# A nanobody against a CBS domain protein

The target is a CBS domain-containing protein from Actinomycetes, possibly one domain of a longer chain.

Target sequence: MVLRPLVSVGPRDFARHAEGLMDDFGLTMLPVVDQDVFLGVVTEPGCRRGKEGVAAPHVQQVMTQPALTAGLDMDVRDLYDAMTVFDVLCVPVLDDGRVVGMVTRCEVLRAISHDDPHLRVGQLDGAGLTVIG

Starting nanobody: EVQLVESGGGLVQPGGSLRLSCAASGFTFSRFWMSWVRQAPGKGLEWIGRINPLGITAYNPSLKSLVTISRDNSKNTLYLQMNSLRAEDTATYYCARHQHIIGGNPSGGLDYWGQGTTVTVSS

Co-folded model of the target and the binder:
Amino acid sequence: MVLRPLVSVGPRDFARHAEGLMDDFGLTMLPVVDQDVFLGVVTEPGCRRGKEGVAAPHVQQVMTQPALTAGLDMDVRDLYDAMTVFDVLCVPVLDDGRVVGMVTRCEVLRAISHDDPHLRVGQLDGAGLTVIG
Amino acid sequence: EVQLVESGGGLVQPGGSLRLSCAASGFTFSRFWMSWVRQAPGKGLEWIGRINPLGITAYNPSLKSLVTISRDNSKNTLYLQMNSLRAEDTATYYCARHQHIIGGNPSGGLDYWGQGTTVTVSS
């Protein structure tokens, strides 16, 4: 299992920086975090669109509330179903109000196994959830 | 231990206003997204709105004109201001903490709830 580092941006980072990170890591969304506090999400289209009248917007000016996030105790099959309903390709994983990882729909689907019908998000190994700090 | 304690409920006349408070303890309040939810007698849960750590809100569209959610992170307190109250706003009002967010299910992702405070709108 290939470990992906947790990539996030702060509310005062430039939207262009967030766009670059999404490009570099092949992500469509990044969590916005300030001192371990989850504030929202940015998307590549949102960063590219920017904010009217602002030449170099900050992340806080283009961030939105997520349609979906995951918890460590969430059933991975329920997460996959929710990601399909909301048509999201990746979601932040939260624990105790902190972002502890990001998971993609493909990673969740790959982790669904015959061995444990009640597999939880927190039990996903190497899916970006346990980035060693 | 995580605790949420609502207060400020009571009897109010139609057209009146009321401000509810939710005192939070046992966790780092300023880190968490919070919601208000209500339940009218004999009815299901109705999500009122949500507030993030910076004070950015999202509301149930049917209630948006009646309510304002705010928070004071220095006092670990969540607030609900209600205006122009009607008899149908009679309900038990709960504050709740988000474990995670499910946009289409207002009660989904809420891990701790207060005991509620009752608001009665009556002549």

Numbering is sequential along each chain and follows no antibody scheme. The target's site includes a hydrophobic strand, V37 to G40, loops around Q65 to M74 and D96 to G97, and the helical residue F86. Structures and outcomes alike are computed, with the effect of each swap inferred from a predicted complex rather than measured. The starting nanobody is the first running best.

## R31→T, W33→M and G104→M

Binder R31 forms a salt bridge with target D96, binder W33 lies across target F38 to G40, Q65 and P66, and binder G104 grazes target F86. Together the swaps greatly weaken predicted binding. No reliable pose emerges; losing both the charge pair and the broad indole surface is a plausible cause.

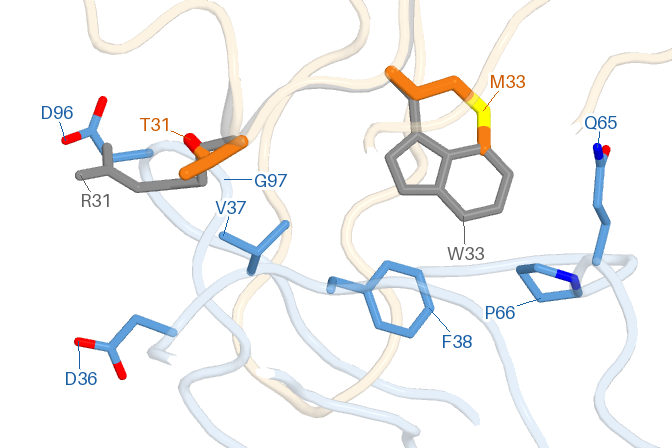
R31→T and W33→M overlaid on the earlier pose near target F38, P66 and D96, with old side chains gray, new ones orange and target residues blue. Here and below, any dashes link polar atoms that lie close in one sampled model; some don't hold up in repeat predictions, and the text doesn't count them.

## P53→W

Binder P53, in CDR2, rests against target V37 and L39. With tryptophan here, predicted binding goes down sharply. The mutant's placement is uncertain, but a bulky indole may not fit where the compact proline meets the strand.

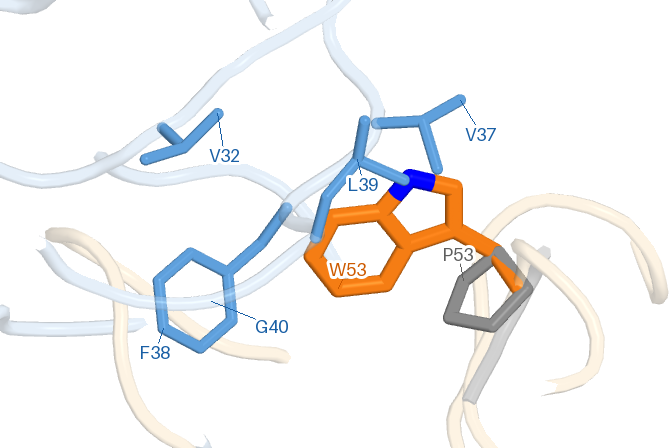
P53→W overlaid on the earlier pose, beside target V37, F38 and L39.

## S30→Y and F32→K

In the binder's CDR1, S30 brushes target V37 and F32 covers target D96 and G97. Predicted affinity for this pair is compromised. Its contacts cannot be assigned. Lysine could in principle pair with the aspartate, but any such gain seems outweighed by the lost phenyl ring or the added tyrosine.

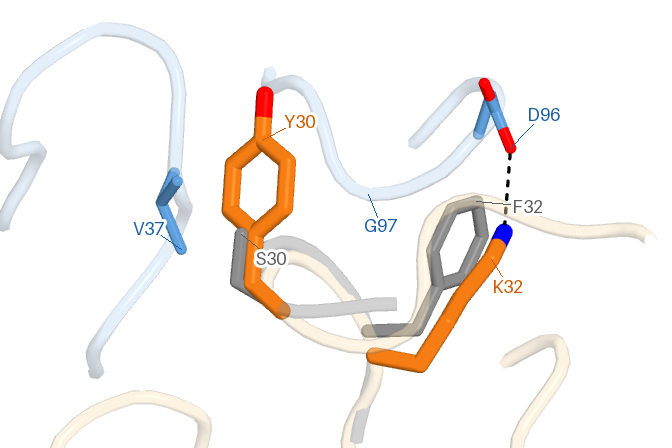
S30→Y and F32→K with target V37, D96 and G97.

## P53→I and A58→N

Binder P53 meets target V37 and L39, while binder A58 only just reaches target Q65. These swaps make for a much worse predicted binder, with no dependable pose. Isoleucine is still hydrophobic, so proline's shape or backbone restraint may matter, though the asparagine could also contribute.

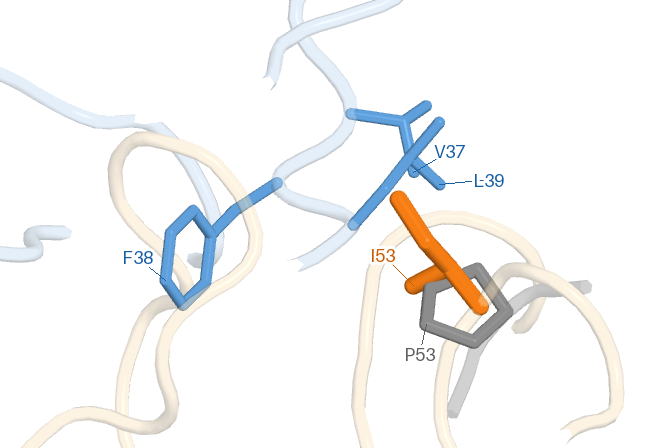
P53→I overlaid on the earlier pose, beside target V37, F38 and L39.

## H100→W and I101→T

In the binder's CDR3, H100 lies against target T69 to G71 and M74. Binder I101 touches target P66 and hydrogen-bonds through its backbone to target T69. On this prediction, the swaps would make binding far weaker. The geometry is unresolved; crowding by tryptophan and threonine's smaller nonpolar surface are both possible reasons.

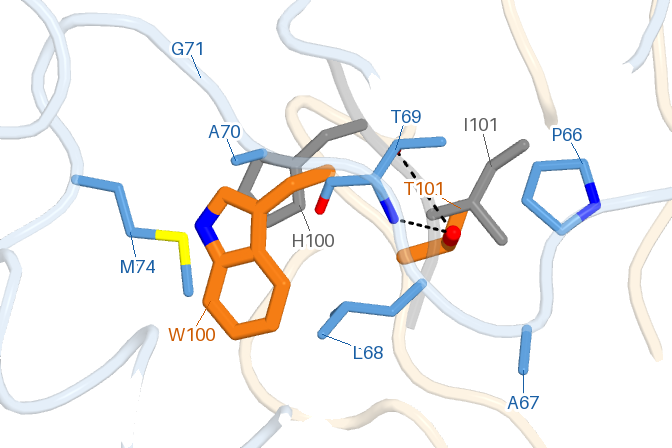
H100→W and I101→T with target P66 to G71 and M74.

## Q99→V

Binder Q99 makes marginal contact with target D73 and L94. One would expect the valine mutant to bind about as tightly as the running best. Valine keeps only the faint touch on target L94, suggesting that this side chain contributes little. The swap is not kept.

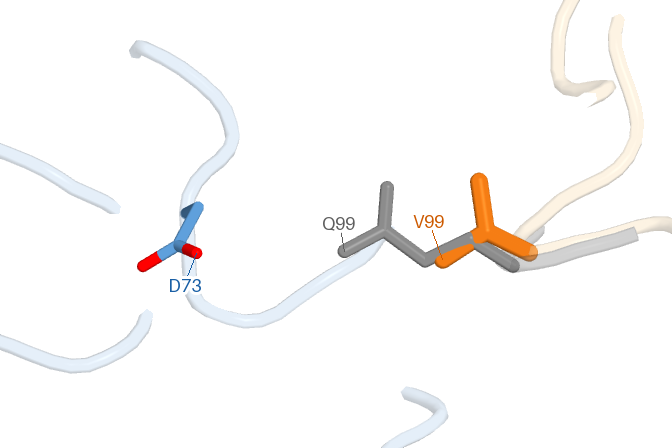
Q99→V beside target D73.

## L54→N, A58→S and H100→L

Binder L54 leans on target L39, binder A58 skims target Q65, and binder H100 sits against the target loop around A70. The swaps weaken modelled binding severely. Without a trustworthy pose, the cost of a more polar CDR2 cannot be separated from that of losing the histidine ring.

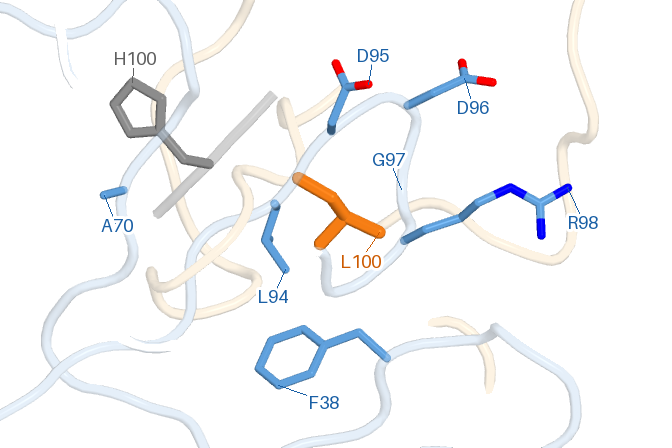
H100→L overlaid on the earlier pose, with target F38, A70 and L94 to R98.

## S30→L, P53→L and G103→F

Binder S30 grazes target V37, binder P53 contacts target V37 and L39, and binder G103 shares a backbone hydrogen bond with target A67. If you make these swaps, expected binding drops steeply. No clear pose results. The earlier proline mutants make position 53 a suspect, and the other swaps cannot be judged separately.

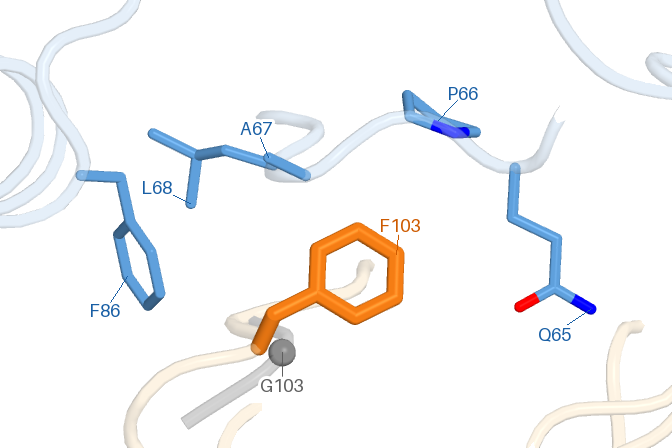
G103→F with target Q65 to L68 and F86.

## F32→H and R50→Y

Binder F32 lies over target D96 and G97, and binder R50 hydrogen-bonds to target Q65. Computed affinity is compromised for this mutant. Its contacts are uncertain, leaving either a more polar ring at 32 or a rigid ring at 50 as a possible cause.

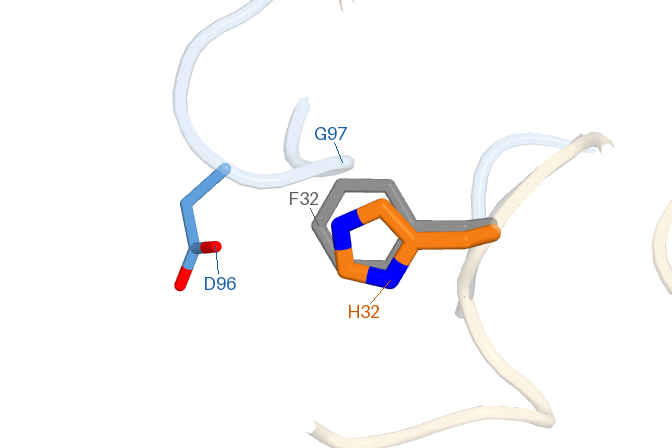
F32→H with target D96 and G97.

## R31→Y and A58→L

Binder R31 holds target D96 by a salt bridge and a hydrogen bond to its backbone; binder A58 lightly touches target Q65. The pair makes for a worse binder in the prediction, and no firm placement is found. Tyrosine cannot form the salt bridge, which may explain the loss, although leucine also adds bulk.

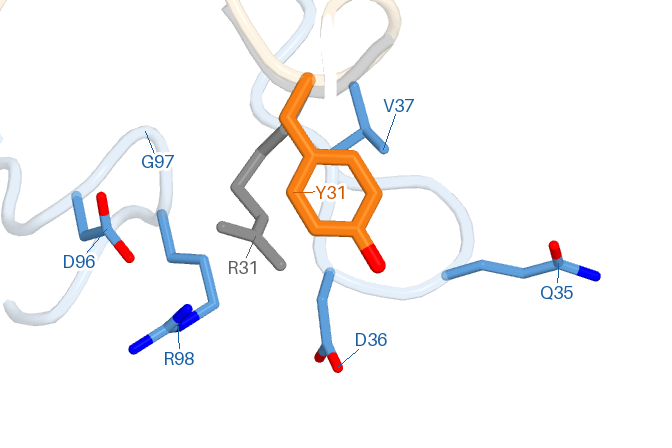
R31→Y with target V37, D96, G97 and R98.

## R50→N

Binder R50 offers target Q65 a hydrogen bond from a long, charged side chain. On this prediction, asparagine would make binding far stronger, and the mutant replaces the starting nanobody as the running best. Binder N50 bonds to the same glutamine, so the contacts alone do not explain the gain. A short neutral amide may make the bond at less cost in ordering and desolvation.

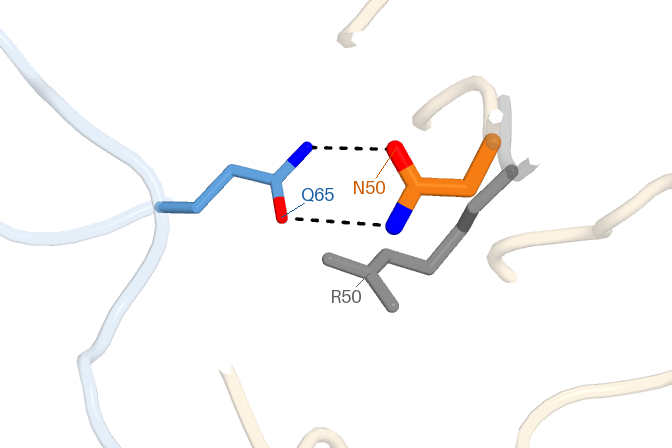
R50→N beside target Q65.

## P53→M

Binder P53 still sits on target V37 and L39. One would expect the methionine mutant to bind far more weakly than the running best. It has no convincing pose. Even a flexible hydrophobic chain appears unable to stand in for the small, rigid ring.

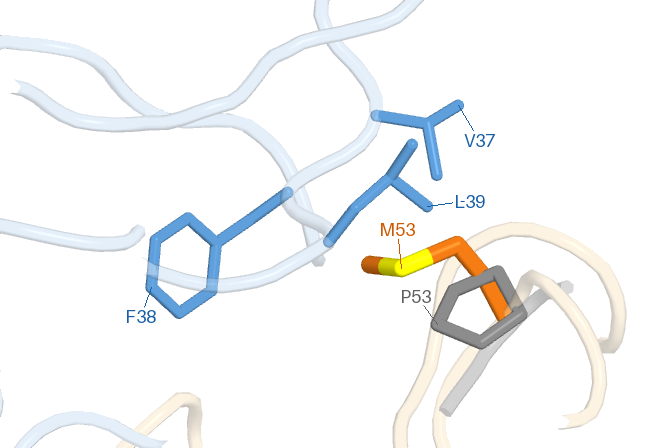
P53→M overlaid on the earlier pose, beside target V37, F38 and L39.

## N50→S and I101→P

Binder N50 bonds to target Q65, while binder I101 touches target P66 and pairs its backbone with target T69. The swaps greatly weaken predicted binding and leave the pose in doubt. Proline has no backbone NH and may disrupt that pairing, while serine may be too short to reach the glutamine.

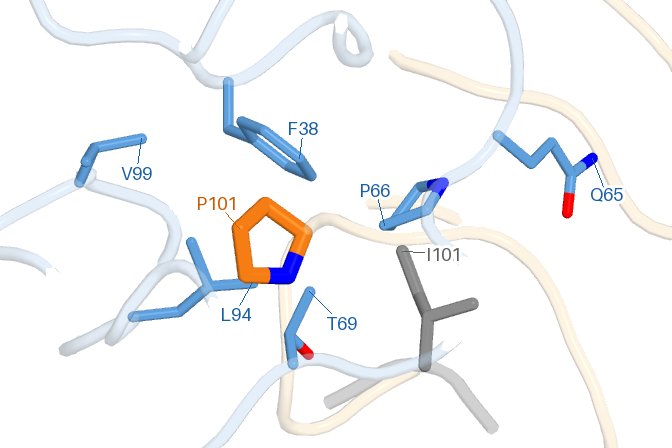
I101→P overlaid on the earlier pose, with target F38, Q65, P66 and T69.

## M34→T and G103→A

Binder M34 has no lasting target contact, and binder G103 bonds backbone to backbone with target A67. With both swaps, predicted binding goes up, and both join the running best. Binder A103 keeps the hydrogen bond and adds contact with target A67 and F86. Its methyl group may fill spare space, though an indirect effect of binder T34 cannot be excluded.

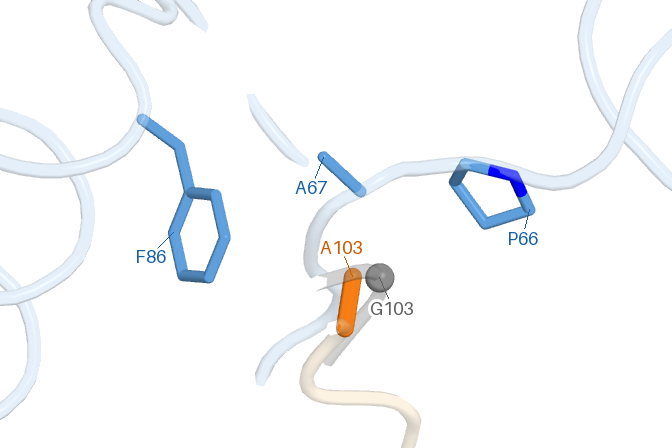
G103→A with target P66, A67 and F86.

## R31→K, F32→R and I101→V

Binder R31 bonds to target D96 and touches target V37, G97 and R98. Binder F32 covers target D96 and G97, and binder I101 engages target P66 and T69. Predicted affinity for this mutant is badly compromised.

Binder K31 retains only target V37. Binder R32 keeps its position's contacts and takes over the salt bridge to target D96, while binder V101 preserves the isoleucine's contacts. The loss plausibly centers on position 31, where a relocated salt bridge may not replace arginine's hydrogen bonding and packing, but no swap is isolated.

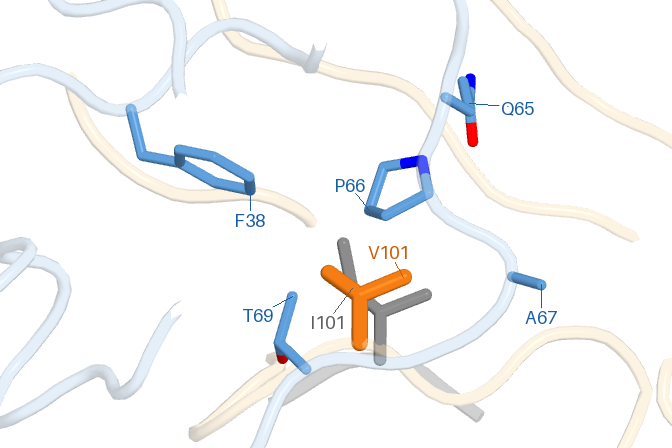
I101→V with target F38, Q65, P66, A67 and T69.

## L54→A, T57→P and A103→F

Binder L54 rests on target L39, binder T57 makes no consistent contact, and binder A103 touches target A67 and F86. The swaps make for a better predicted binder, and all are kept.

Binder F103 retains the backbone bond to target A67 and lies against target Q65 and A67, giving up target F86. Binder A54 scarcely reaches target L39, and binder P57 still lacks a regular partner. Elsewhere, binder W33 gains contact with target P66, and binder R31 loses target V37. Binder H100 gains target G71 and trades packing against target T69 for a hydrogen bond to its backbone.

The phenyl ring may cover the target loop better, or proline may stiffen CDR2. Phenylalanine's acceptance at 103 also suggests that the earlier mutant carrying it suffered from its companion swaps, although the background differs.

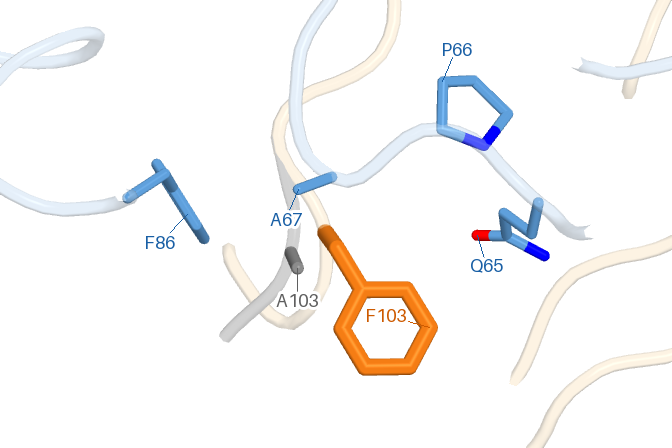
A103→F with target Q65, P66, A67 and F86.

## What the target asks of a binder

The overall best carries M34→T, R50→N, L54→A, T57→P and G103→F, the last by way of alanine. Its interface is confidently modelled, and it is predicted to bind far better than the starting nanobody.

Final sequence: EVQLVESGGGLVQPGGSLRLSCAASGFTFSRFWTSWVRQAPGKGLEWIGNINPAGIPAYNPSLKSLVTISRDNSKNTLYLQMNSLRAEDTATYYCARHQHIIFGNPSGGLDYWGQGTTVTVSS

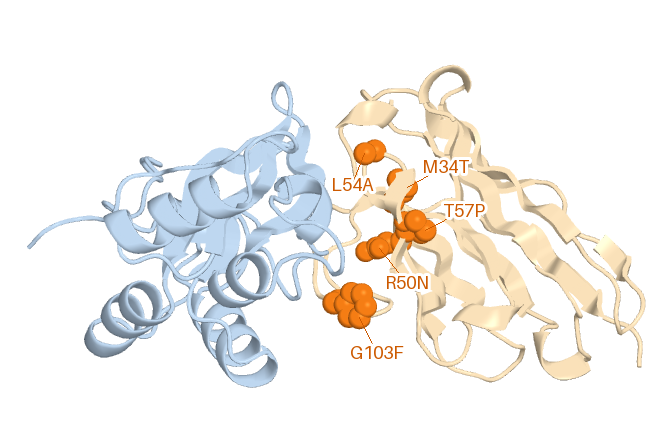
The whole final complex, with the target pale blue, the binder pale orange and side chains that differ from the start as orange spheres.

The predictions favor a binder that keeps R31 and F32 against the target's D96 loop and the broad ring of W33 across target F38 to G40, Q65 and P66. In the binder's CDR2, they favor the neutral amide N50 facing target Q65, the only gain traced to a single swap. The best design also retains binder N52, bonded to the backbone of target L39, and the compact P53 against the same strand.

In the binder's CDR3, the favored arrangement lays H100, I101 and I102 along the target's P66 to M74 loop, with backbone hydrogen bonds to target A67 and T69. Binder position 103 has room for a nonpolar side chain, although alanine and phenylalanine each appear in improved mutants only alongside other swaps.

The predictions argue most clearly against larger hydrophobic residues at binder position 53. On the less direct evidence of combined swaps, they also discourage replacing binder R31, F32, W33 or H100, or placing threonine or proline at 101.